# Fitting an antibody to a DUF2442 domain-containing protein

Let's begin with an arginine that both chains of an antibody reach at once. It sits in a helix of our target, a bacterial DUF2442 domain-containing protein.

Here is the target: MATATFEVKTYEIKIARELNASSDGTKLKFPAYILCRGEGYHVVVYVLDDTSPVPANTFIPERKRGTIFVPRWQFEWFVDLLRNETPVYCYLNNDAPNWNALYTGQEPVGEHEL

And here is the starting antibody Fv: VH: QVQLQESGPGLVKPSETLSLTCTVSGFSILFNYWHWVRQAPGKGLEWLGVIYDFAIKEYNTPFTSRLTISVDTSKNQFSLKLSSVTAADTAVYYCAREGNVLFDHWGQGTLVTVSS VL: EIVLTQSPDFQSVTPKEKVTITCRASQSVRKYLHWYQQKPDQSPKLLIKHATTLESGIPSRFSGSGSGTDFTLTINSLEAEDAATYYCQQLLEYPVTFGQGTKLEIK

The predicted pose of the binder on its target:
Amino acid sequence: MATATFEVKTYEIKIARELNASSDGTKLKFPAYILCRGEGYHVVVYVLDDTSPVPANTFIPERKRGTIFVPRWQFEWFVDLLRNETPVYCYLNNDAPNWNALYTGQEPVGEHEL
Amino acid sequence: QVQLQESGPGLVKPSETLSLTCTVSGFSILFNYWHWVRQAPGKGLEWLGVIYDFAIKEYNTPFTSRLTISVDTSKNQFSLKLSSVTAADTAVYYCAREGNVLFDHWGQGTLVTVSS
Amino acid sequence: EIVLTQSPDFQSVTPKEKVTITCRASQSVRKYLHWYQQKPDQSPKLLIKHATTLESGIPSRFSGSGSGTDFTLTINSLEAEDAATYYCQQLLEYPVTFGQGTKLEIK
């Protein structure tokens, strides 16, 4: 079993009218992706259009590379997390790749300044 | 069925830029690792570089100043540009796909000769 | 950079003999060592993937062994069509590296 966690240090968003791909013979359309990098790792969040089936996520430990495939309606959740939170972490799992996620740590209660 | 096909000029003048394209059918360029490898006449195989996840690139050290690998998603192609070529750059150039930490598909190869 | 050193560089072999080619890595490549056959004017042909797994369509006289740093390609009962150059290749790390090649000729 191989898992990894890394802090996202940079991210990049590409939005296009139409991007197409084939995964295991299935044609996929995705209007956006988010490339997250940190600690020599990266994860690509592929945002699928409403007509595309959602493929399984992956983690390739030898390449320090993961994927998260999400339906279109989750796009803004990932963008909002990356824009508004720090630190942001990525969890990757080779045996259960559908658990691949972006997440934050616990936020201490009452740490906001007045 | 996955197929890779190299194309480009077979003759390039010294000091100019060698430019090749690999056309991919049966697989999307977007989700895979795409490599260039060359073999000078009578010599061994030499890895040039890789592009993956749209724009992430790794180049073999001797080529870092001269090599550009890029992707054209609309044409499902990836390309090689090698600037300032000399006779030492004469070789058969192969494109390859990496799957499962393995080059699981190769192009046929195309000979590029650098000559005046 | 992981250097792969093959032995021998060249071997002239009688048909039906056993041939052994070795590949030594300068550091561990785990199982990510592959063997290719290349005939003149052809692209490399995959024989053995991940050190020991025979590629589909490759005759059973070919086998691979080893892990880590020391690897062997074996041709059991050489045939005339096996005259070629053989390369090992590691893909664990970039830069991707190849052995210098072993040329087999038939007597």

Every structure and outcome I describe is a computed prediction, plausible but untested by experiment. HC and LC mark the antibody's heavy and light chains, each numbered sequentially, and residues without either label belong to the target.

Our arginine, Arg63, forms a salt bridge with HC Glu98 and hydrogen bonds with CDR-L3. Next door, Glu62 pairs with LC Arg30, while CDR-H1 and CDR-H2 cover a largely hydrophobic surface on the target's strands. We compare each design with the baseline, the best so far.

## Design 1

Once tyrosine is introduced in place of HC Phe31, the predicted interaction weakens. This CDR-H1 phenylalanine nestles among Ala21, Leu28, Tyr46 and Phe69. The variant cannot be placed reliably, so I can only suggest that a hydroxyl suits those greasy surroundings poorly.

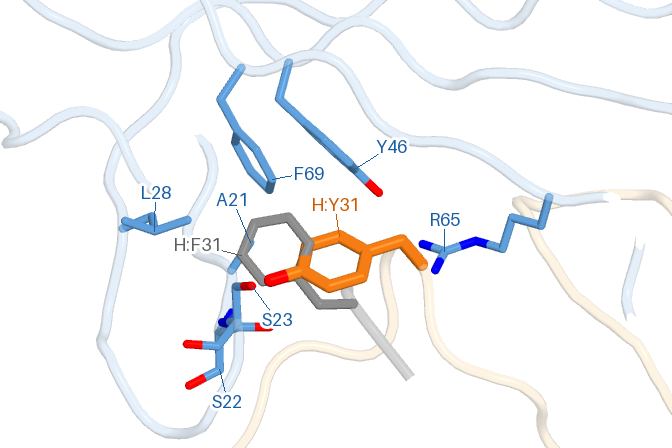
Tyrosine (orange) replaces HC Phe31 (gray), with target residues including Ala21, Leu28, Tyr46 and Phe69 in blue. Each close-up shows one of several predicted models, with close polar atoms joined by dashes; some don't hold up in repeat predictions, and the text doesn't count them.

## Design 2

Introduce leucine in place of HC Val101, and you get an improvement in predicted binding. From CDR-H3, valine touches only Glu62, whereas the longer leucine also reaches Arg63, probably covering its hydrocarbon stem. This becomes our baseline.

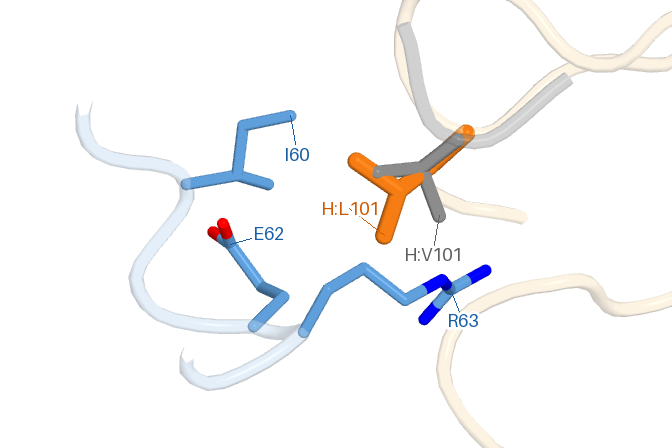
Leucine replaces HC Val101 near Ile60, Glu62 and Arg63.

## Design 3

Histidine in place of HC Ser28, together with tryptophan in place of LC Leu91, is highly unfavorable for predicted binding. In the baseline, the serine lies against Ala21 and hydrogen-bonds to Ser22, while the leucine's backbone bonds to Arg63. Bulkier rings may crowd these sites, but with two mutations and no trustworthy structure, we cannot divide the blame.

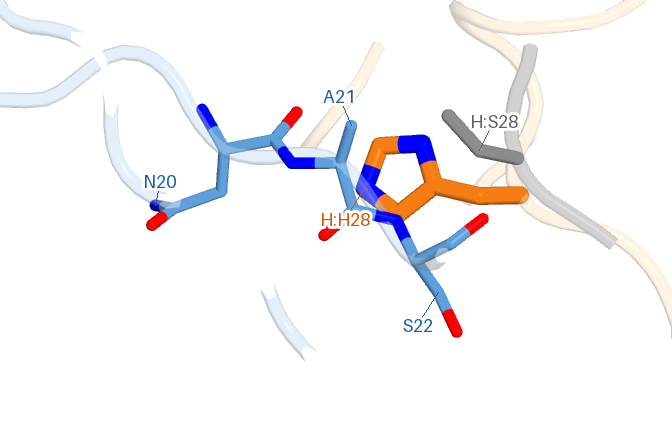
Histidine replaces HC Ser28 near Ala21 and Ser22, overlaid on the baseline pose.

## Design 4

Bearing isoleucine in place of HC Asp53, the antibody is predicted to bind more strongly. This CDR-H2 position trades hydrogen bonds to His42 and Tyr46, and a salt bridge to Arg65, for nonpolar packing against target Tyr33, still touching Val44.

CDR-H1 also shifts, releasing Ser22 and bonding backbone to backbone with Asp24. Either change could explain the gain, and we carry the isoleucine forward.

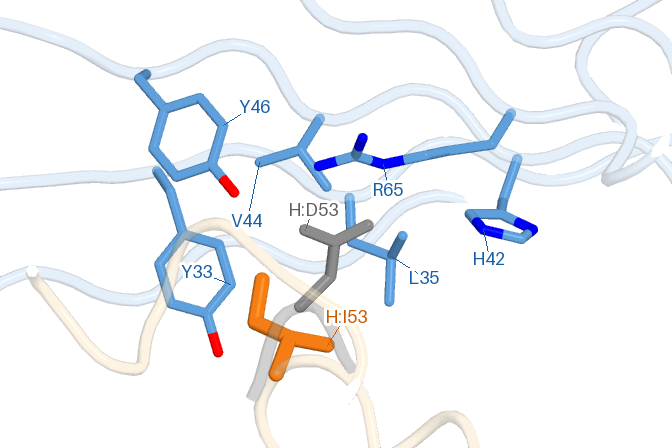
Isoleucine replaces HC Asp53 among target Tyr33, His42, Val44 and Arg65.

## Design 5

For arginine in place of HC Ala55, the model gives essentially unaltered binding. Alanine's backbone hydrogen bond to Arg37 gives way to a salt bridge with Glu12 and contact with Leu35. The exchange seems to break even, so the baseline stands.

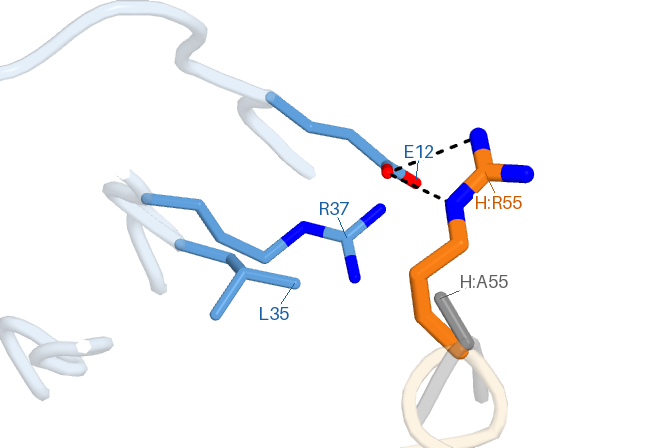
Arginine replaces HC Ala55 near Glu12, Leu35 and Arg37.

## Design 6

Once we put isoleucine in place of HC Phe27 and threonine in place of LC Leu91, the modelled interaction weakens. Threonine preserves the backbone bond to Arg63, but HC positions 26 and 27 lose theirs to Asp24, and heavy-chain framework contacts disappear too. That points toward the isoleucine without isolating it.

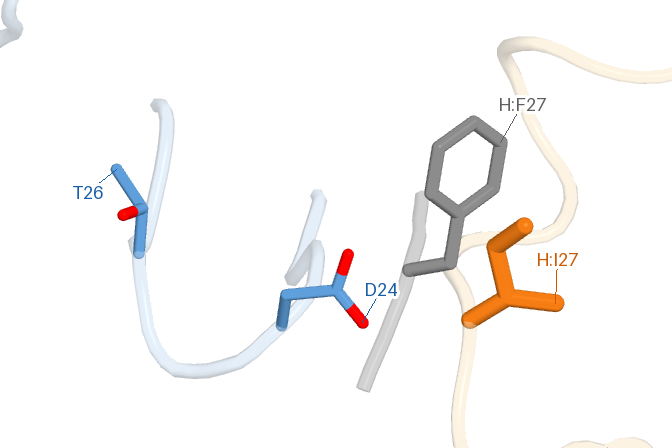
Isoleucine replaces HC Phe27 near Asp24 and Thr26.

## Design 7

Introduce tryptophan alone in place of LC Leu91, and predicted binding declines. The backbone bond survives and the ring leans on Arg63, but LC Tyr94 loses its hold on that arginine. Despite gains elsewhere, the large ring may cost more by displacing its neighbor than it contributes.

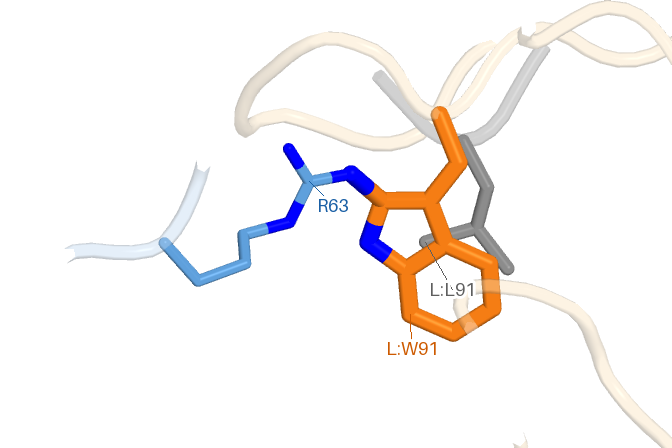
Tryptophan replaces LC Leu91 beside Arg63.

## Design 8

Phenylalanine in place of LC Tyr94 is roughly neutral for predicted binding. The hydrogen bond to Arg63 goes while the ring contact remains, suggesting that the hydroxyl adds little. We keep tyrosine.

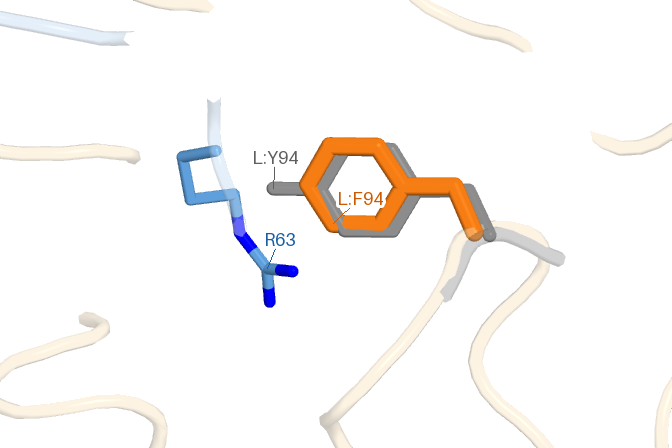
Phenylalanine replaces LC Tyr94 beside Arg63.

## Design 9

Bearing just threonine in place of LC Leu91, the antibody binds with about the same computed strength, and leucine stays. Both residues hold Arg63 through the backbone, which a smaller side chain leaves available. This further implicates HC Ile27 in design 6.

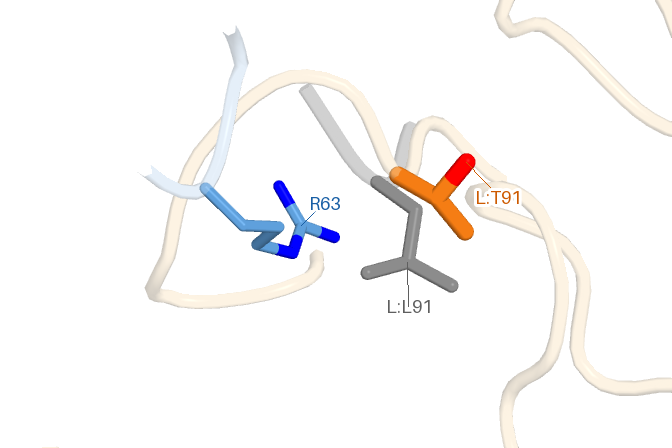
Threonine replaces LC Leu91 beside Arg63.

## Design 10

For arginine in place of HC Ala55 plus phenylalanine in place of LC Tyr94, the model returns much the same binding. The arginine again pairs with Glu12, and the ring still rests on Arg63. Two neutral mutations remain neutral together, and neither is kept.

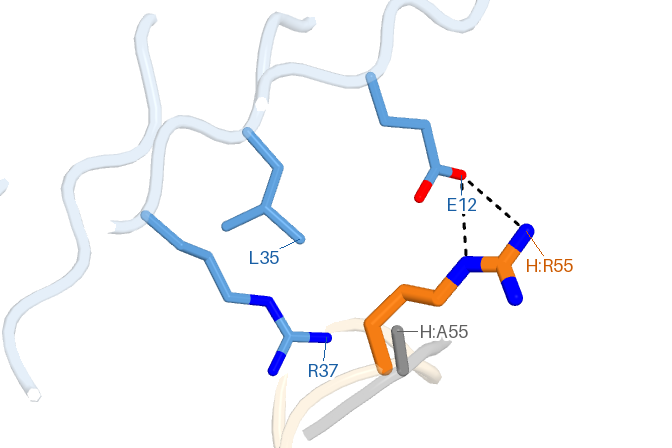
Arginine replaces HC Ala55 in the double mutant, near Glu12, Leu35 and Arg37.

## Design 11

Once we have leucine in place of HC Tyr33 and aspartate in place of HC Ile53, the predicted interaction strengthens. Leucine keeps tyrosine's contact with Arg63 but drops His42 and Arg65, both of which the restored aspartate engages. HC Phe54 gains contact with Phe30 and Tyr46, while the backbone bonds to Asp24 go.

Notice that this new baseline differs from design 2 only at HC position 33. Leucine therefore appears preferable to tyrosine when the aspartate is present.

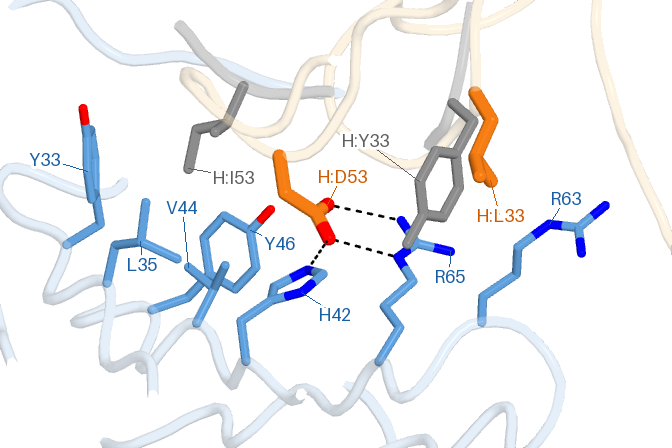
Leucine replaces HC Tyr33 and aspartate replaces HC Ile53, near His42, Arg63 and Arg65.

## Design 12

Put isoleucine in place of HC Leu30, and you get better predicted binding. Contacts with Ala21 and Phe30 persist, and Tyr46 joins them. Branching closer to the backbone apparently fits this aromatic patch more snugly, and we adopt the mutation.

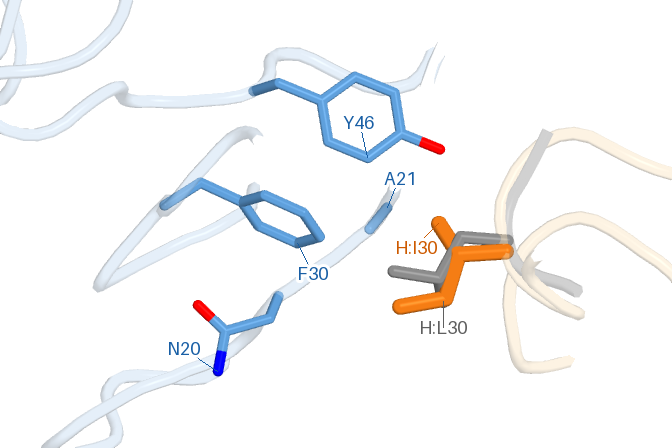
Isoleucine replaces HC Leu30 beside target Ala21, Phe30 and Tyr46.

## Design 13

Proline in place of HC Phe54 is strongly unfavorable for modelled binding. Phenylalanine spans target Phe30, Tyr33 and Tyr46; proline retains only Tyr33 of these, adding Leu35 and Val44. HC Asp53 also loses His42. Proline probably both removes aromatic packing and distorts the loop.

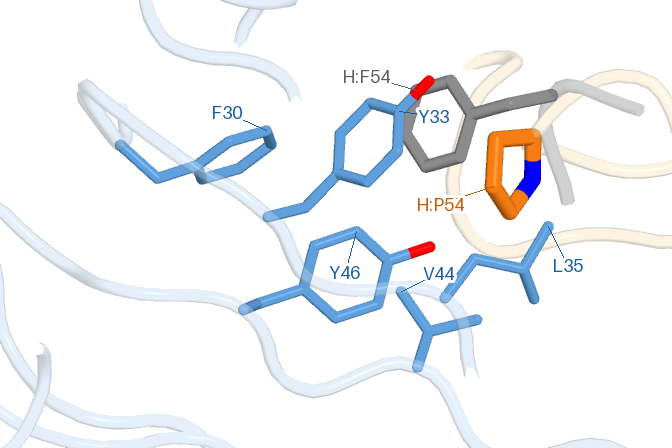
Proline replaces HC Phe54 among target Phe30, Tyr33 and Tyr46.

## Design 14

With glutamine in place of HC Leu33, the antibody is expected to bind about as strongly, so leucine remains. Glutamine gives up Arg63 and merely grazes Ile60 and Arg65. Perhaps the earlier gain here owes more to removing tyrosine's bulk than to leucine's own packing.

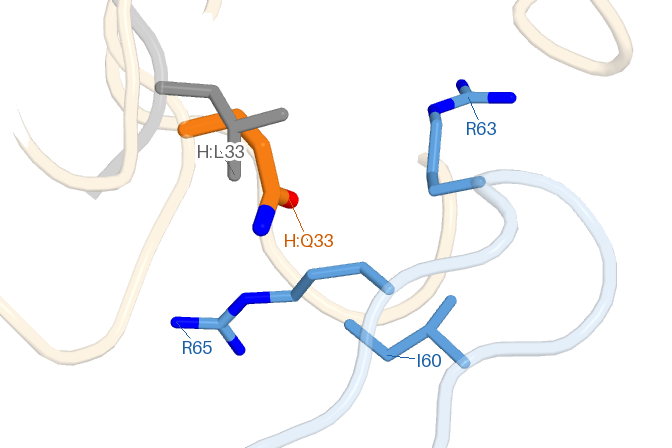
Glutamine replaces HC Leu33 near Ile60, Arg63 and Arg65.

## Design 15

For glycine in place of HC Ala55, the model reports impaired binding. The backbone hydrogen bond to Arg37 fades to a glancing contact. Arginine loses that bond too, but makes other contacts; glycine offers no compensation and may loosen the loop.

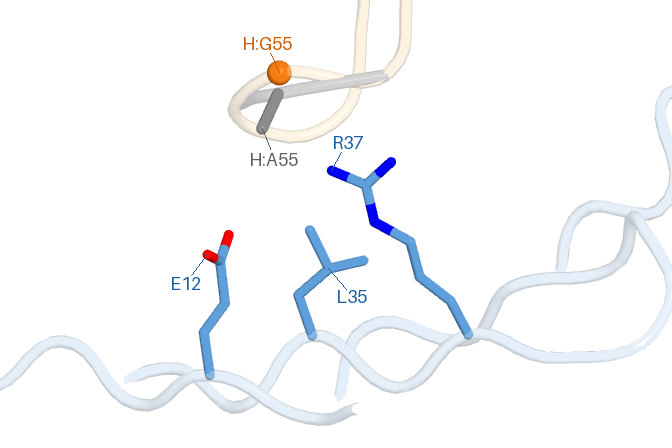
Glycine replaces HC Ala55 near Glu12, Leu35 and Arg37.

## Design 16

Once we introduce arginine in place of HC Glu98 and glutamine in place of LC Tyr94, the predicted interaction weakens sharply. Both original residues grip Arg63, and no dependable structure emerges without them. Repulsion between the arginines is plausible, but we cannot separate it from losing the ring.

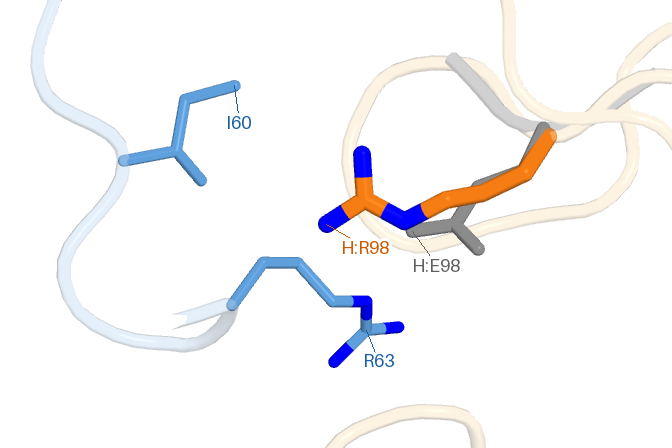
Arginine replaces HC Glu98 near Ile60 and Arg63, overlaid on the baseline pose.

## Design 17

Introduce tyrosine in place of HC Leu101, and you get a decline in predicted binding. Tyrosine still touches Glu62 and Arg63 and adds a hydrogen bond to Glu62, while HC Leu33 loses Arg63. Crowding is possible, though the contacts do not clearly explain this result.

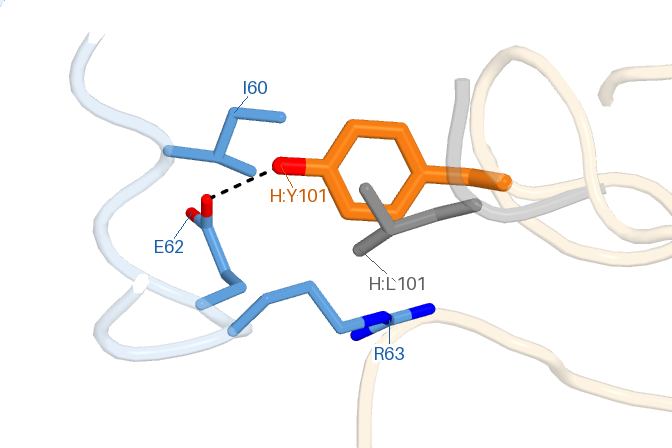
Tyrosine replaces HC Leu101 near Ile60, Glu62 and Arg63.

## What this target wants

Our best is design 12, predicted to bind far better than the start. It carries isoleucine in place of HC Leu30, and leucine in place of both HC Tyr33 and HC Val101.

Here is its sequence: VH: QVQLQESGPGLVKPSETLSLTCTVSGFSIIFNLWHWVRQAPGKGLEWLGVIYDFAIKEYNTPFTSRLTISVDTSKNQFSLKLSSVTAADTAVYYCAREGNLLFDHWGQGTLVTVSS VL: EIVLTQSPDFQSVTPKEKVTITCRASQSVRKYLHWYQQKPDQSPKLLIKHATTLESGIPSRFSGSGSGTDFTLTINSLEAEDAATYYCQQLLEYPVTFGQGTKLEIK

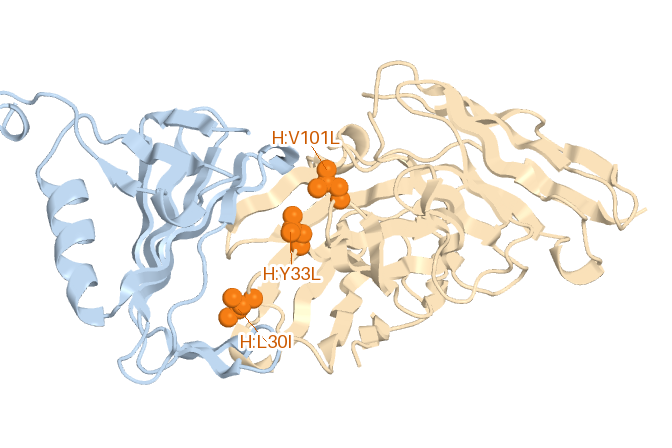
The final complex has the target in pale blue, the antibody in pale orange and the mutated side chains as orange spheres.

So what do the predictions favor? Around Arg63, they favor an acid at HC 98, leucine at HC 101 and backbone hydrogen bonds from LC 91 and 92. Either tyrosine or phenylalanine serves at LC 94, and LC Arg30 remains Glu62's partner.

Across the strands, they favor close hydrophobic packing from HC Ile30, HC Phe31 and HC Phe54. HC Asp53 meets His42 and Arg65 well when HC 33 is leucine or glutamine; with tyrosine there, isoleucine does better at HC 53.

They discourage tyrosine at HC 31 or 101, tryptophan at LC 91, proline at HC 54, glycine at HC 55, and replacing Arg63's acidic and aromatic partners together. On this modelled surface, a well-fitted side chain seems worth more than an extra polar bond.